# An antibody Fv against a cyclophilin-like domain

The surface we were looking at ran from a helix, through a proline-bearing loop, onto neighbouring strands, with a glutamate-bearing loop alongside. It belonged to a cyclophilin-like domain-containing protein from Bacilli, and an antibody Fv covered it. All structures and binding outcomes here were computed, not measured.

The target sequence: MSKILLTVNGETFRATLESNHAVEAFLNRLPIVIKMNEMNGNEKYYDFSEGFPTESERVDRVKSGELMLFGSNTLVLFYKNFSTAYTYTRLGALDNLSNLAKVLGRKDVSVKIEQE

The starting Fv: VH: EVQLLESGGGLVQPGGSLRLSCAASGFTFSEYIMSWVRQAPGKGLEWVSSIFDDDDFTYYADSVKGRFTISRDNSKNTLYLQMNSLRAEDTAVYYCARGGYYYEGDWAGMTVWGQGTTVTVSS VL: QAVLTQPASLSASPGASASLTCTLRSGINVGYYSIYWYQQKPGSPPQYLLRYFSDSDKQQGSGVPSRFSGSKDASANAGILLISGLQSEDEADYYCMILHRSSLVFGGGTKLTVL

Structure prediction before any mutation:
């Protein structure tokens, strides 16, 4: 299980990733700094210019701290729990959620992502 | 015109130190990822180090970790490589290279190269 | 085991095509990598040629002729640099490179001779 570090607004979160082809492709994009867009007080997202392999599945509920791929090229970090009808490829989840929503805030954020 | 000019190479004994500089011009230096790549005599290219925006966002080849330090001074448009505990196998031409734009992580496309500066580590 | 393997040399005639391979080691998949190509002539620094990820995601270096192109051979787990209409000035060393595990990794290089 690969580990990554996300640093946002001066705080660093460790995430544990799945073992799938999307994760393999994602790790090959690291290290990166991206500007993630706010959506609906629920999630931050970023559209990569090139697509990833997908293993989309119905998830029914998303949980705060989950990292997912929407479609072929959109990285999503959820910071609320809610039900969804959308399908996603699972990438992983943050190991510790302490203050995640507060740290992310309600605006777009710059996120540094690197493999541990 | 975009230009990179390396300096600071020379002859040094094993265990010694040397500091390389790379002067940049013709572009907004602070927006780009910068790298050092070396080439030993008669050998291929070897990536040495890259720096994204400051000393806290840097990467090194295993062969130089703990001995080399990459840094930059954006006010002087200058990239540096501090090389300590030098070994004979560090003998090479050292190239400064400009990678991609800092945001969006286009690290690996080194589209601009300097002419290189030669480091010789020999007793 | 080397991450990238390139043949040490390749010869081809003027006007012909050369196909330079960059083979990834077992356990990593060429489909998940952008393959970067560099040309180096004797006594000169390397020059960026192109990047190839897919036909819809590729980049030609500034001033690099369209006769240089990239592709992949998935069955061989290899990136390919194709040089068509070979000219004498194409005689050079050619390096492939990838971003792998937070490191930039070069192949050993191929010396192309045009004769």

Binder residues carry HC or LC, for heavy or light chain, and unlabelled residues are the target's. Numbering is sequential along each chain.

At the start, HC aromatics gathered around Pro31 and Val33. LC Tyr32 and LC Tyr33 lay against the helix, while LC Phe53 and LC Asp57 met Glu50. Each step modified the best design so far, our working design, and was compared with it.

## Step 1. LC Tyr32Phe and LC Phe53Trp

The variant with LC Tyr32Phe and LC Phe53Trp was predicted to gain affinity. In CDR-L1, phenylalanine gave up the hydrogen bond to His21 but still rested on His21, Glu24, Ala25 and Pro53. In CDR-L2, tryptophan lay against Gly51 instead of Glu50 and hydrogen-bonded to its backbone, which a phenyl ring cannot do. Nearby, LC Ser34 gained a hydrogen bond to Glu50, and LC Tyr33 lost its bond to Asn28. Neither substitution was tested alone here, and both were carried forward.

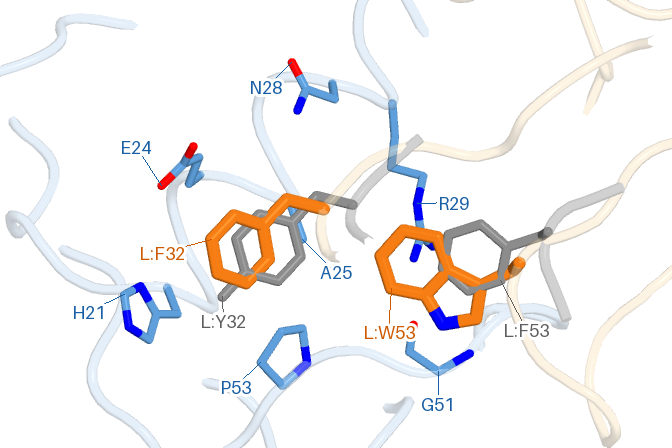
LC Tyr32Phe and LC Phe53Trp near His21, Glu24, Gly51 and Pro53, with old side chains gray, new ones orange and target residues blue. Here and below, any dashes link polar atoms that lie close in one sampled model; the description keeps to bonds found in a majority of the models.

## Step 2. HC Tyr102Arg and LC Phe32Asn

The variant with HC Tyr102Arg and LC Phe32Asn was expected to bind far less tightly. The CDR-H3 arginine only grazed Val33, as the tyrosine had. Asparagine hydrogen-bonded to Glu24, but of the ring's broad packing only the Ala25 contact survived. HC Glu104 also lost its backbone bond to Val33. Removing the LC ring was a plausible cause, though the arginine may have contributed. We kept neither.

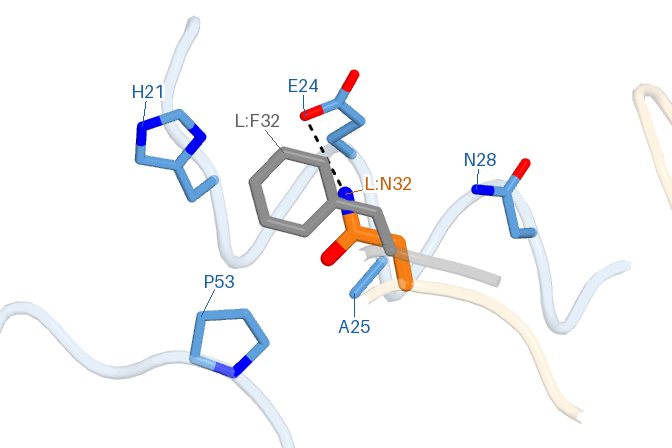
LC Phe32Asn beside His21, Glu24, Ala25, Asn28 and Pro53.

## Step 3. LC Asp57Val

As far as predicted binding went, LC Asp57Val was beneficial. This CDR-L2 aspartate had hydrogen-bonded to the Gly51 backbone, but it also held a negative charge next to Glu50. Valine nestled against Ser49 and Glu50, and LC Tyr33 regained its bond to Asn28. Relief from repulsion probably outweighed the hydrogen bonds lost, including that from LC Trp53 to Gly51. Valine entered the working design.

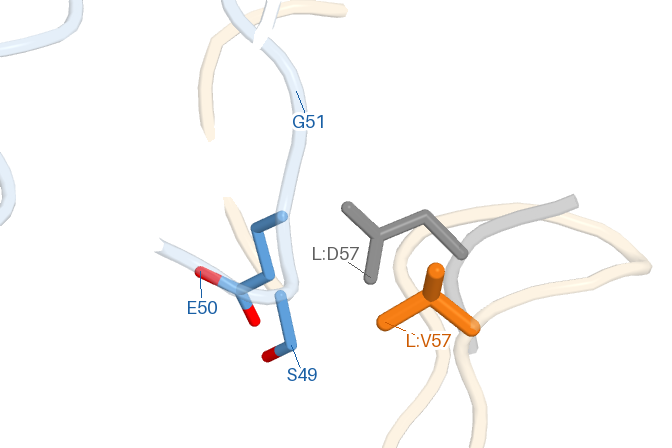
LC Asp57Val beside Ser49, Glu50 and Gly51.

## Step 4. HC Ala108Arg and LC Val57Gln

If HC Ala108Arg and LC Val57Gln were introduced, the prediction went, binding would improve. The CDR-H3 alanine had made no lasting contact, whereas arginine reached Glu50 to form a salt bridge, despite approaching the like-charged Arg29. Glutamine stayed against Glu50 and restored the bond to the Gly51 backbone without restoring the negative charge. LC Trp53 recovered its own bond there too. Either substitution could have driven the gain, and both were kept.

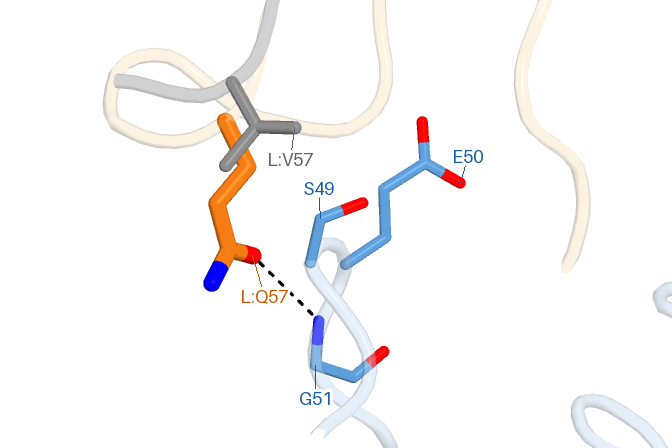
LC Val57Gln beside Ser49, Glu50 and Gly51.

## Step 5. LC Leu99Tyr

The LC Leu99Tyr variant showed much poorer computed binding. Leucine, in CDR-L3, had fitted against Asn28 and Arg29. Tyrosine instead met Leu30 and Pro31 and hydrogen-bonded to the Leu30 backbone. But notice the cost elsewhere: LC Phe32 lost its Ala25 contact and its backbone bond to Asn28. The larger side chain may have unsettled the fit along the helix, and leucine stayed.

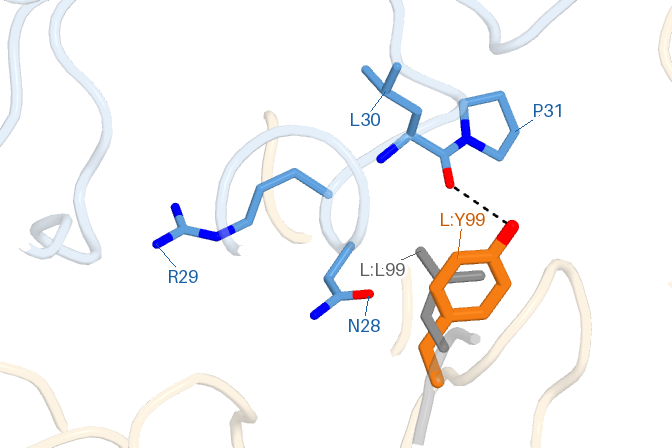
LC Leu99Tyr beside Asn28, Arg29, Leu30 and Pro31.

## Step 6. LC Ser102Leu

With LC Ser102Leu, predicted affinity fell sharply. This CDR-L3 serine had only brushed Leu30, Pro31 and Gln115, and leucine still brushed Leu30 and Pro31. The contacts did not explain so large a loss. We retained serine.

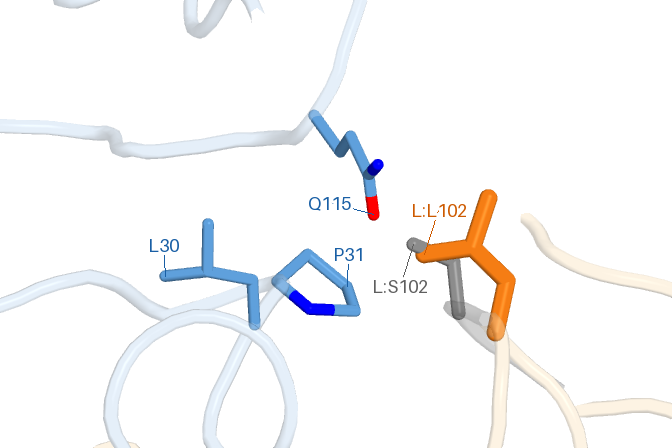
LC Ser102Leu near Leu30, Pro31 and Gln115.

## Step 7. LC Leu99Tyr and LC His100Arg

The variant pairing LC Leu99Tyr with LC His100Arg was predicted to lose a great deal of affinity. Tyrosine again bonded to the Leu30 backbone, and arginine formed a salt bridge with Glu24 where histidine had had no stable partner. Meanwhile LC Phe32 left His21 and Glu24 for Gly51 and Phe52. Attractive new bonds apparently could not make up for disturbed packing, and both substitutions were dropped.

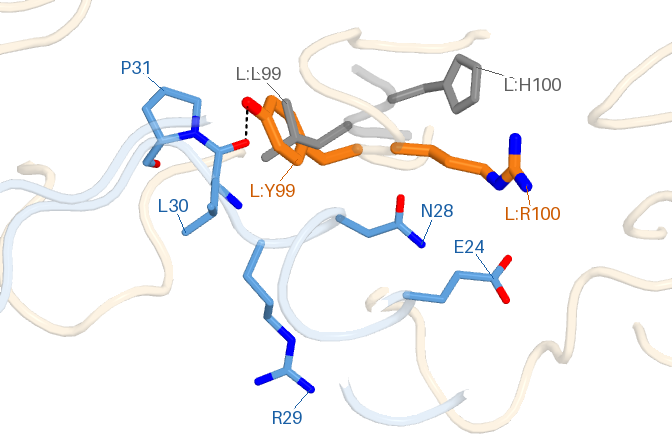
LC Leu99Tyr and LC His100Arg near Glu24, Asn28, Arg29 and Leu30.

## Step 8. LC Phe32Tyr

The LC Phe32Tyr variant was expected to bind about as well as the working design. Restoring the hydroxyl restored the hydrogen bond to His21, with the same packing. A hydrogen bond can bring little when its partners must give up water to form it, so the ring seemed to be what mattered. This also hinted that the tryptophan had supplied the gain in step 1. Phenylalanine remained.

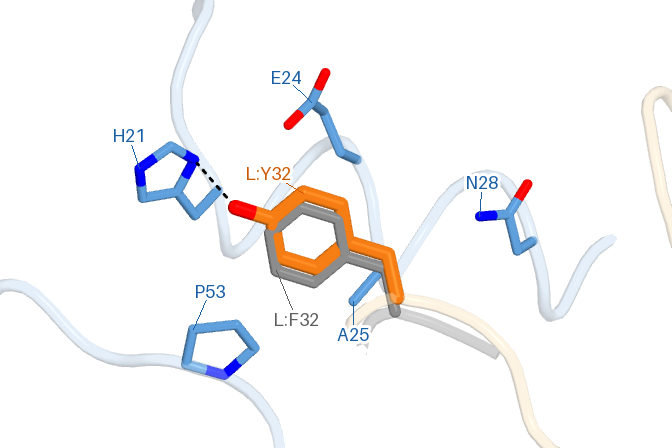
LC Phe32Tyr beside His21, Glu24, Ala25, Asn28 and Pro53.

## Step 9. HC Phe57Met and LC Phe32Tyr

For modelled binding, HC Phe57Met together with LC Phe32Tyr was roughly neutral. In CDR-H2, methionine kept the contacts with Val33 and Lys112 but let go of Pro31 and Glu114. Next door, HC Asp56 gained a salt bridge to Lys112, perhaps in compensation. The tyrosine behaved as in step 8, and the working design was unchanged.

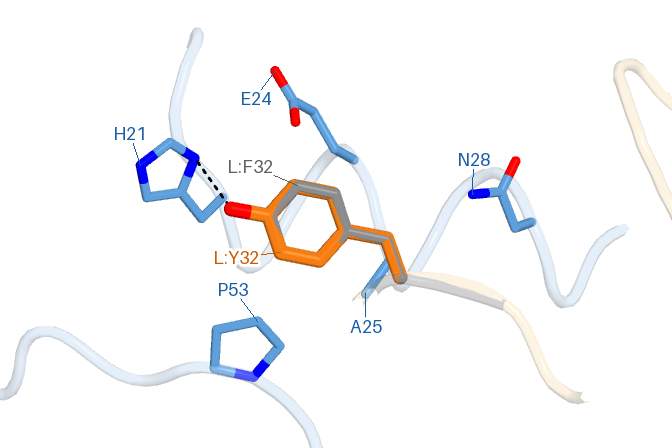
LC Phe32Tyr with His21, Glu24, Ala25, Asn28 and Pro53.

## Step 10. HC Glu104Lys

If HC Glu104Lys was introduced, binding was predicted to stay about the same. This CDR-H3 glutamate had hydrogen-bonded to Val33 and Tyr46 at the start, but in the working design it merely skimmed them. Lysine bonded to Tyr46 through its backbone, which needs no particular side chain. Charge here seemed to matter little, and glutamate stayed.

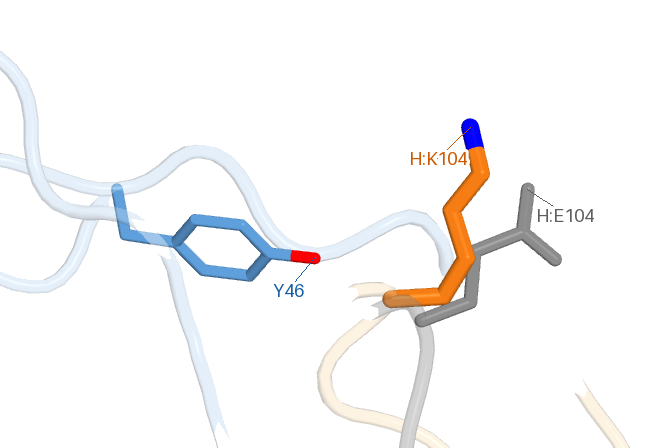
HC Glu104Lys beside Tyr46.

## Step 11. LC Leu99Tyr and LC Leu104Tyr

The variant with LC Leu99Tyr and LC Leu104Tyr showed poorer predicted binding. LC Tyr99 traded Asn28 for Leu30, while LC position 104 made no sustained contact before or after. The binder shifted on the target: HC Asp106 gained a salt bridge to Arg29, but HC Tyr59 lost its bond to Glu114 and HC Trp107 left Pro31. Those losses may have tipped the balance, and we kept both leucines.

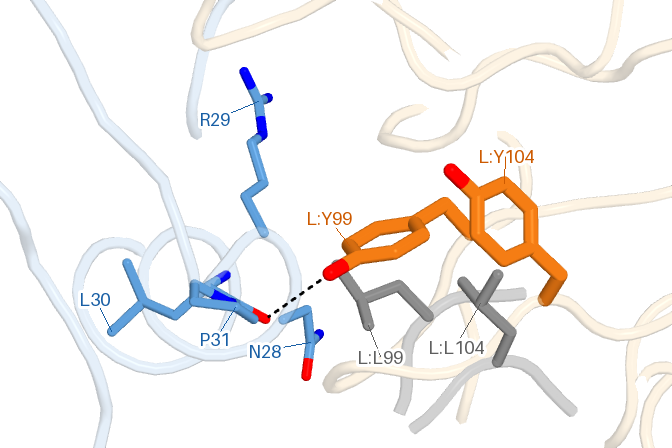
LC Leu99Tyr and LC Leu104Tyr with Asn28, Arg29, Leu30 and Pro31.

## Step 12. LC Tyr33Lys and LC Arg51Gly

With LC Tyr33Lys and LC Arg51Gly, computed affinity fell steeply. Lysine, in CDR-L1, preserved the tyrosine's packing and hydrogen bond at Asn28. Glycine, however, erased a salt bridge between the framework arginine and Glu50, and HC Arg108 lost its bridge to Glu50 as well. HC Trp107 again left Pro31. Lost charge pairing was a likely explanation, although the substitutions were not separated. Neither was kept.

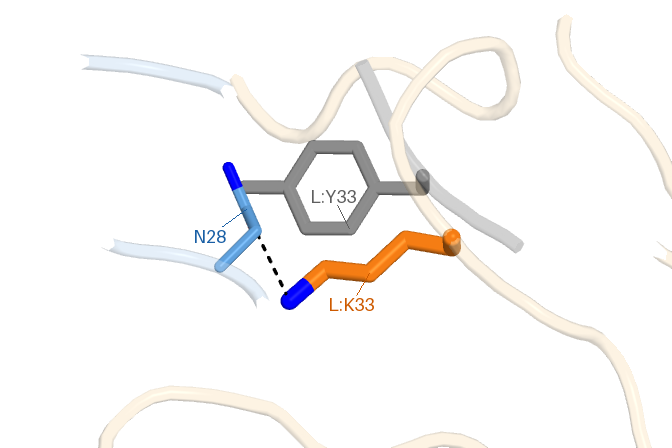
LC Tyr33Lys beside Asn28.

## Step 13. LC Tyr33Leu and LC Trp53Ile

The variant with LC Tyr33Leu and LC Trp53Ile was predicted to suffer a large loss of affinity. Leucine scarcely reached Asn28, and isoleucine gave up Gly51 and only grazed Glu50. Neither smaller side chain could donate its predecessor's hydrogen bond. Glu50 also lost its bonds to HC Arg108 and LC Ser34, suggesting that one or both aromatics supported the surrounding network. Both aromatics stayed.

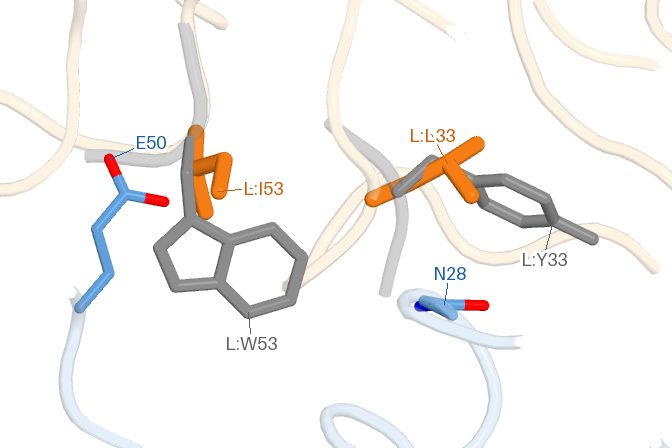
LC Trp53Ile and LC Tyr33Leu near Asn28 and Glu50, with the old binder laid onto the new pose.

## Step 14. HC Phe57Leu and HC Tyr59Thr

The variant with HC Phe57Leu and HC Tyr59Thr was expected to bind less tightly. Leucine held Pro31 and Lys112 but lost Val33 and Glu114. Threonine still touched Pro31 but lacked the tyrosine's hydrogen bond to Glu114. HC Trp107 gained a bond to the Pro31 backbone, apparently too little to offset the thinner CDR-H2 coverage of the strands. The pair was set aside.

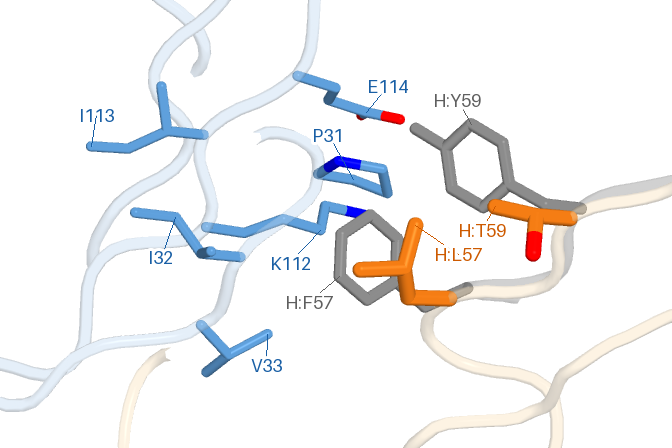
HC Phe57Leu and HC Tyr59Thr near Pro31, Val33, Lys112 and Glu114.

## What this target wanted

The best design emerged from step 4. It carried LC Tyr32Phe, LC Phe53Trp, LC Asp57Gln and HC Ala108Arg, and was predicted to bind far better than the start, with a confidently modelled interface.

Its sequence: VH: EVQLLESGGGLVQPGGSLRLSCAASGFTFSEYIMSWVRQAPGKGLEWVSSIFDDDDFTYYADSVKGRFTISRDNSKNTLYLQMNSLRAEDTAVYYCARGGYYYEGDWRGMTVWGQGTTVTVSS VL: QAVLTQPASLSASPGASASLTCTLRSGINVGFYSIYWYQQKPGSPPQYLLRYWSDSQKQQGSGVPSRFSGSKDASANAGILLISGLQSEDEADYYCMILHRSSLVFGGGTKLTVL

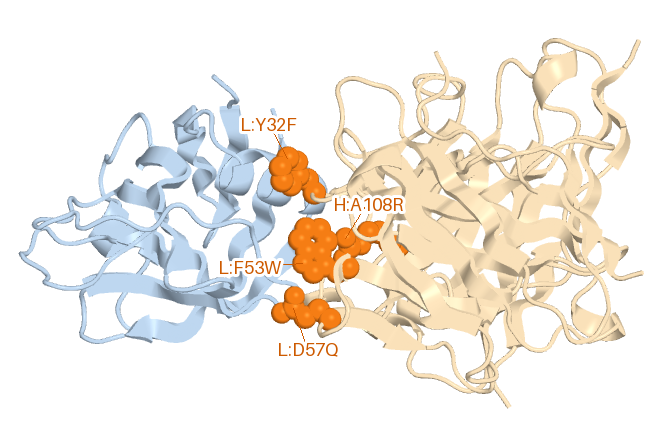
The final complex, with the target pale blue, the binder pale orange and side chains that differ from the start as orange spheres.

So what did the predictions favor? Around Glu50 and Gly51, they favored positive partners, HC Arg108 and LC Arg51, with neutral hydrogen-bond donors, LC Trp53 and LC Gln57. Along the helix, they favored phenylalanine or tyrosine at LC 32, tyrosine at LC 33 and leucine at LC 99. Over Pro31 and the strands, they favored the aromatic cluster of HC Phe52, HC Phe57, HC Tyr59 and HC Trp107, although methionine was tolerated at HC 57. Several of these preferences rested on paired substitutions or on contacts alone.

The predictions argued against aspartate at LC 57, beside Glu50, against tyrosine at LC 99 or leucine at LC 102, and against giving up broad aromatic packing for a new polar bond.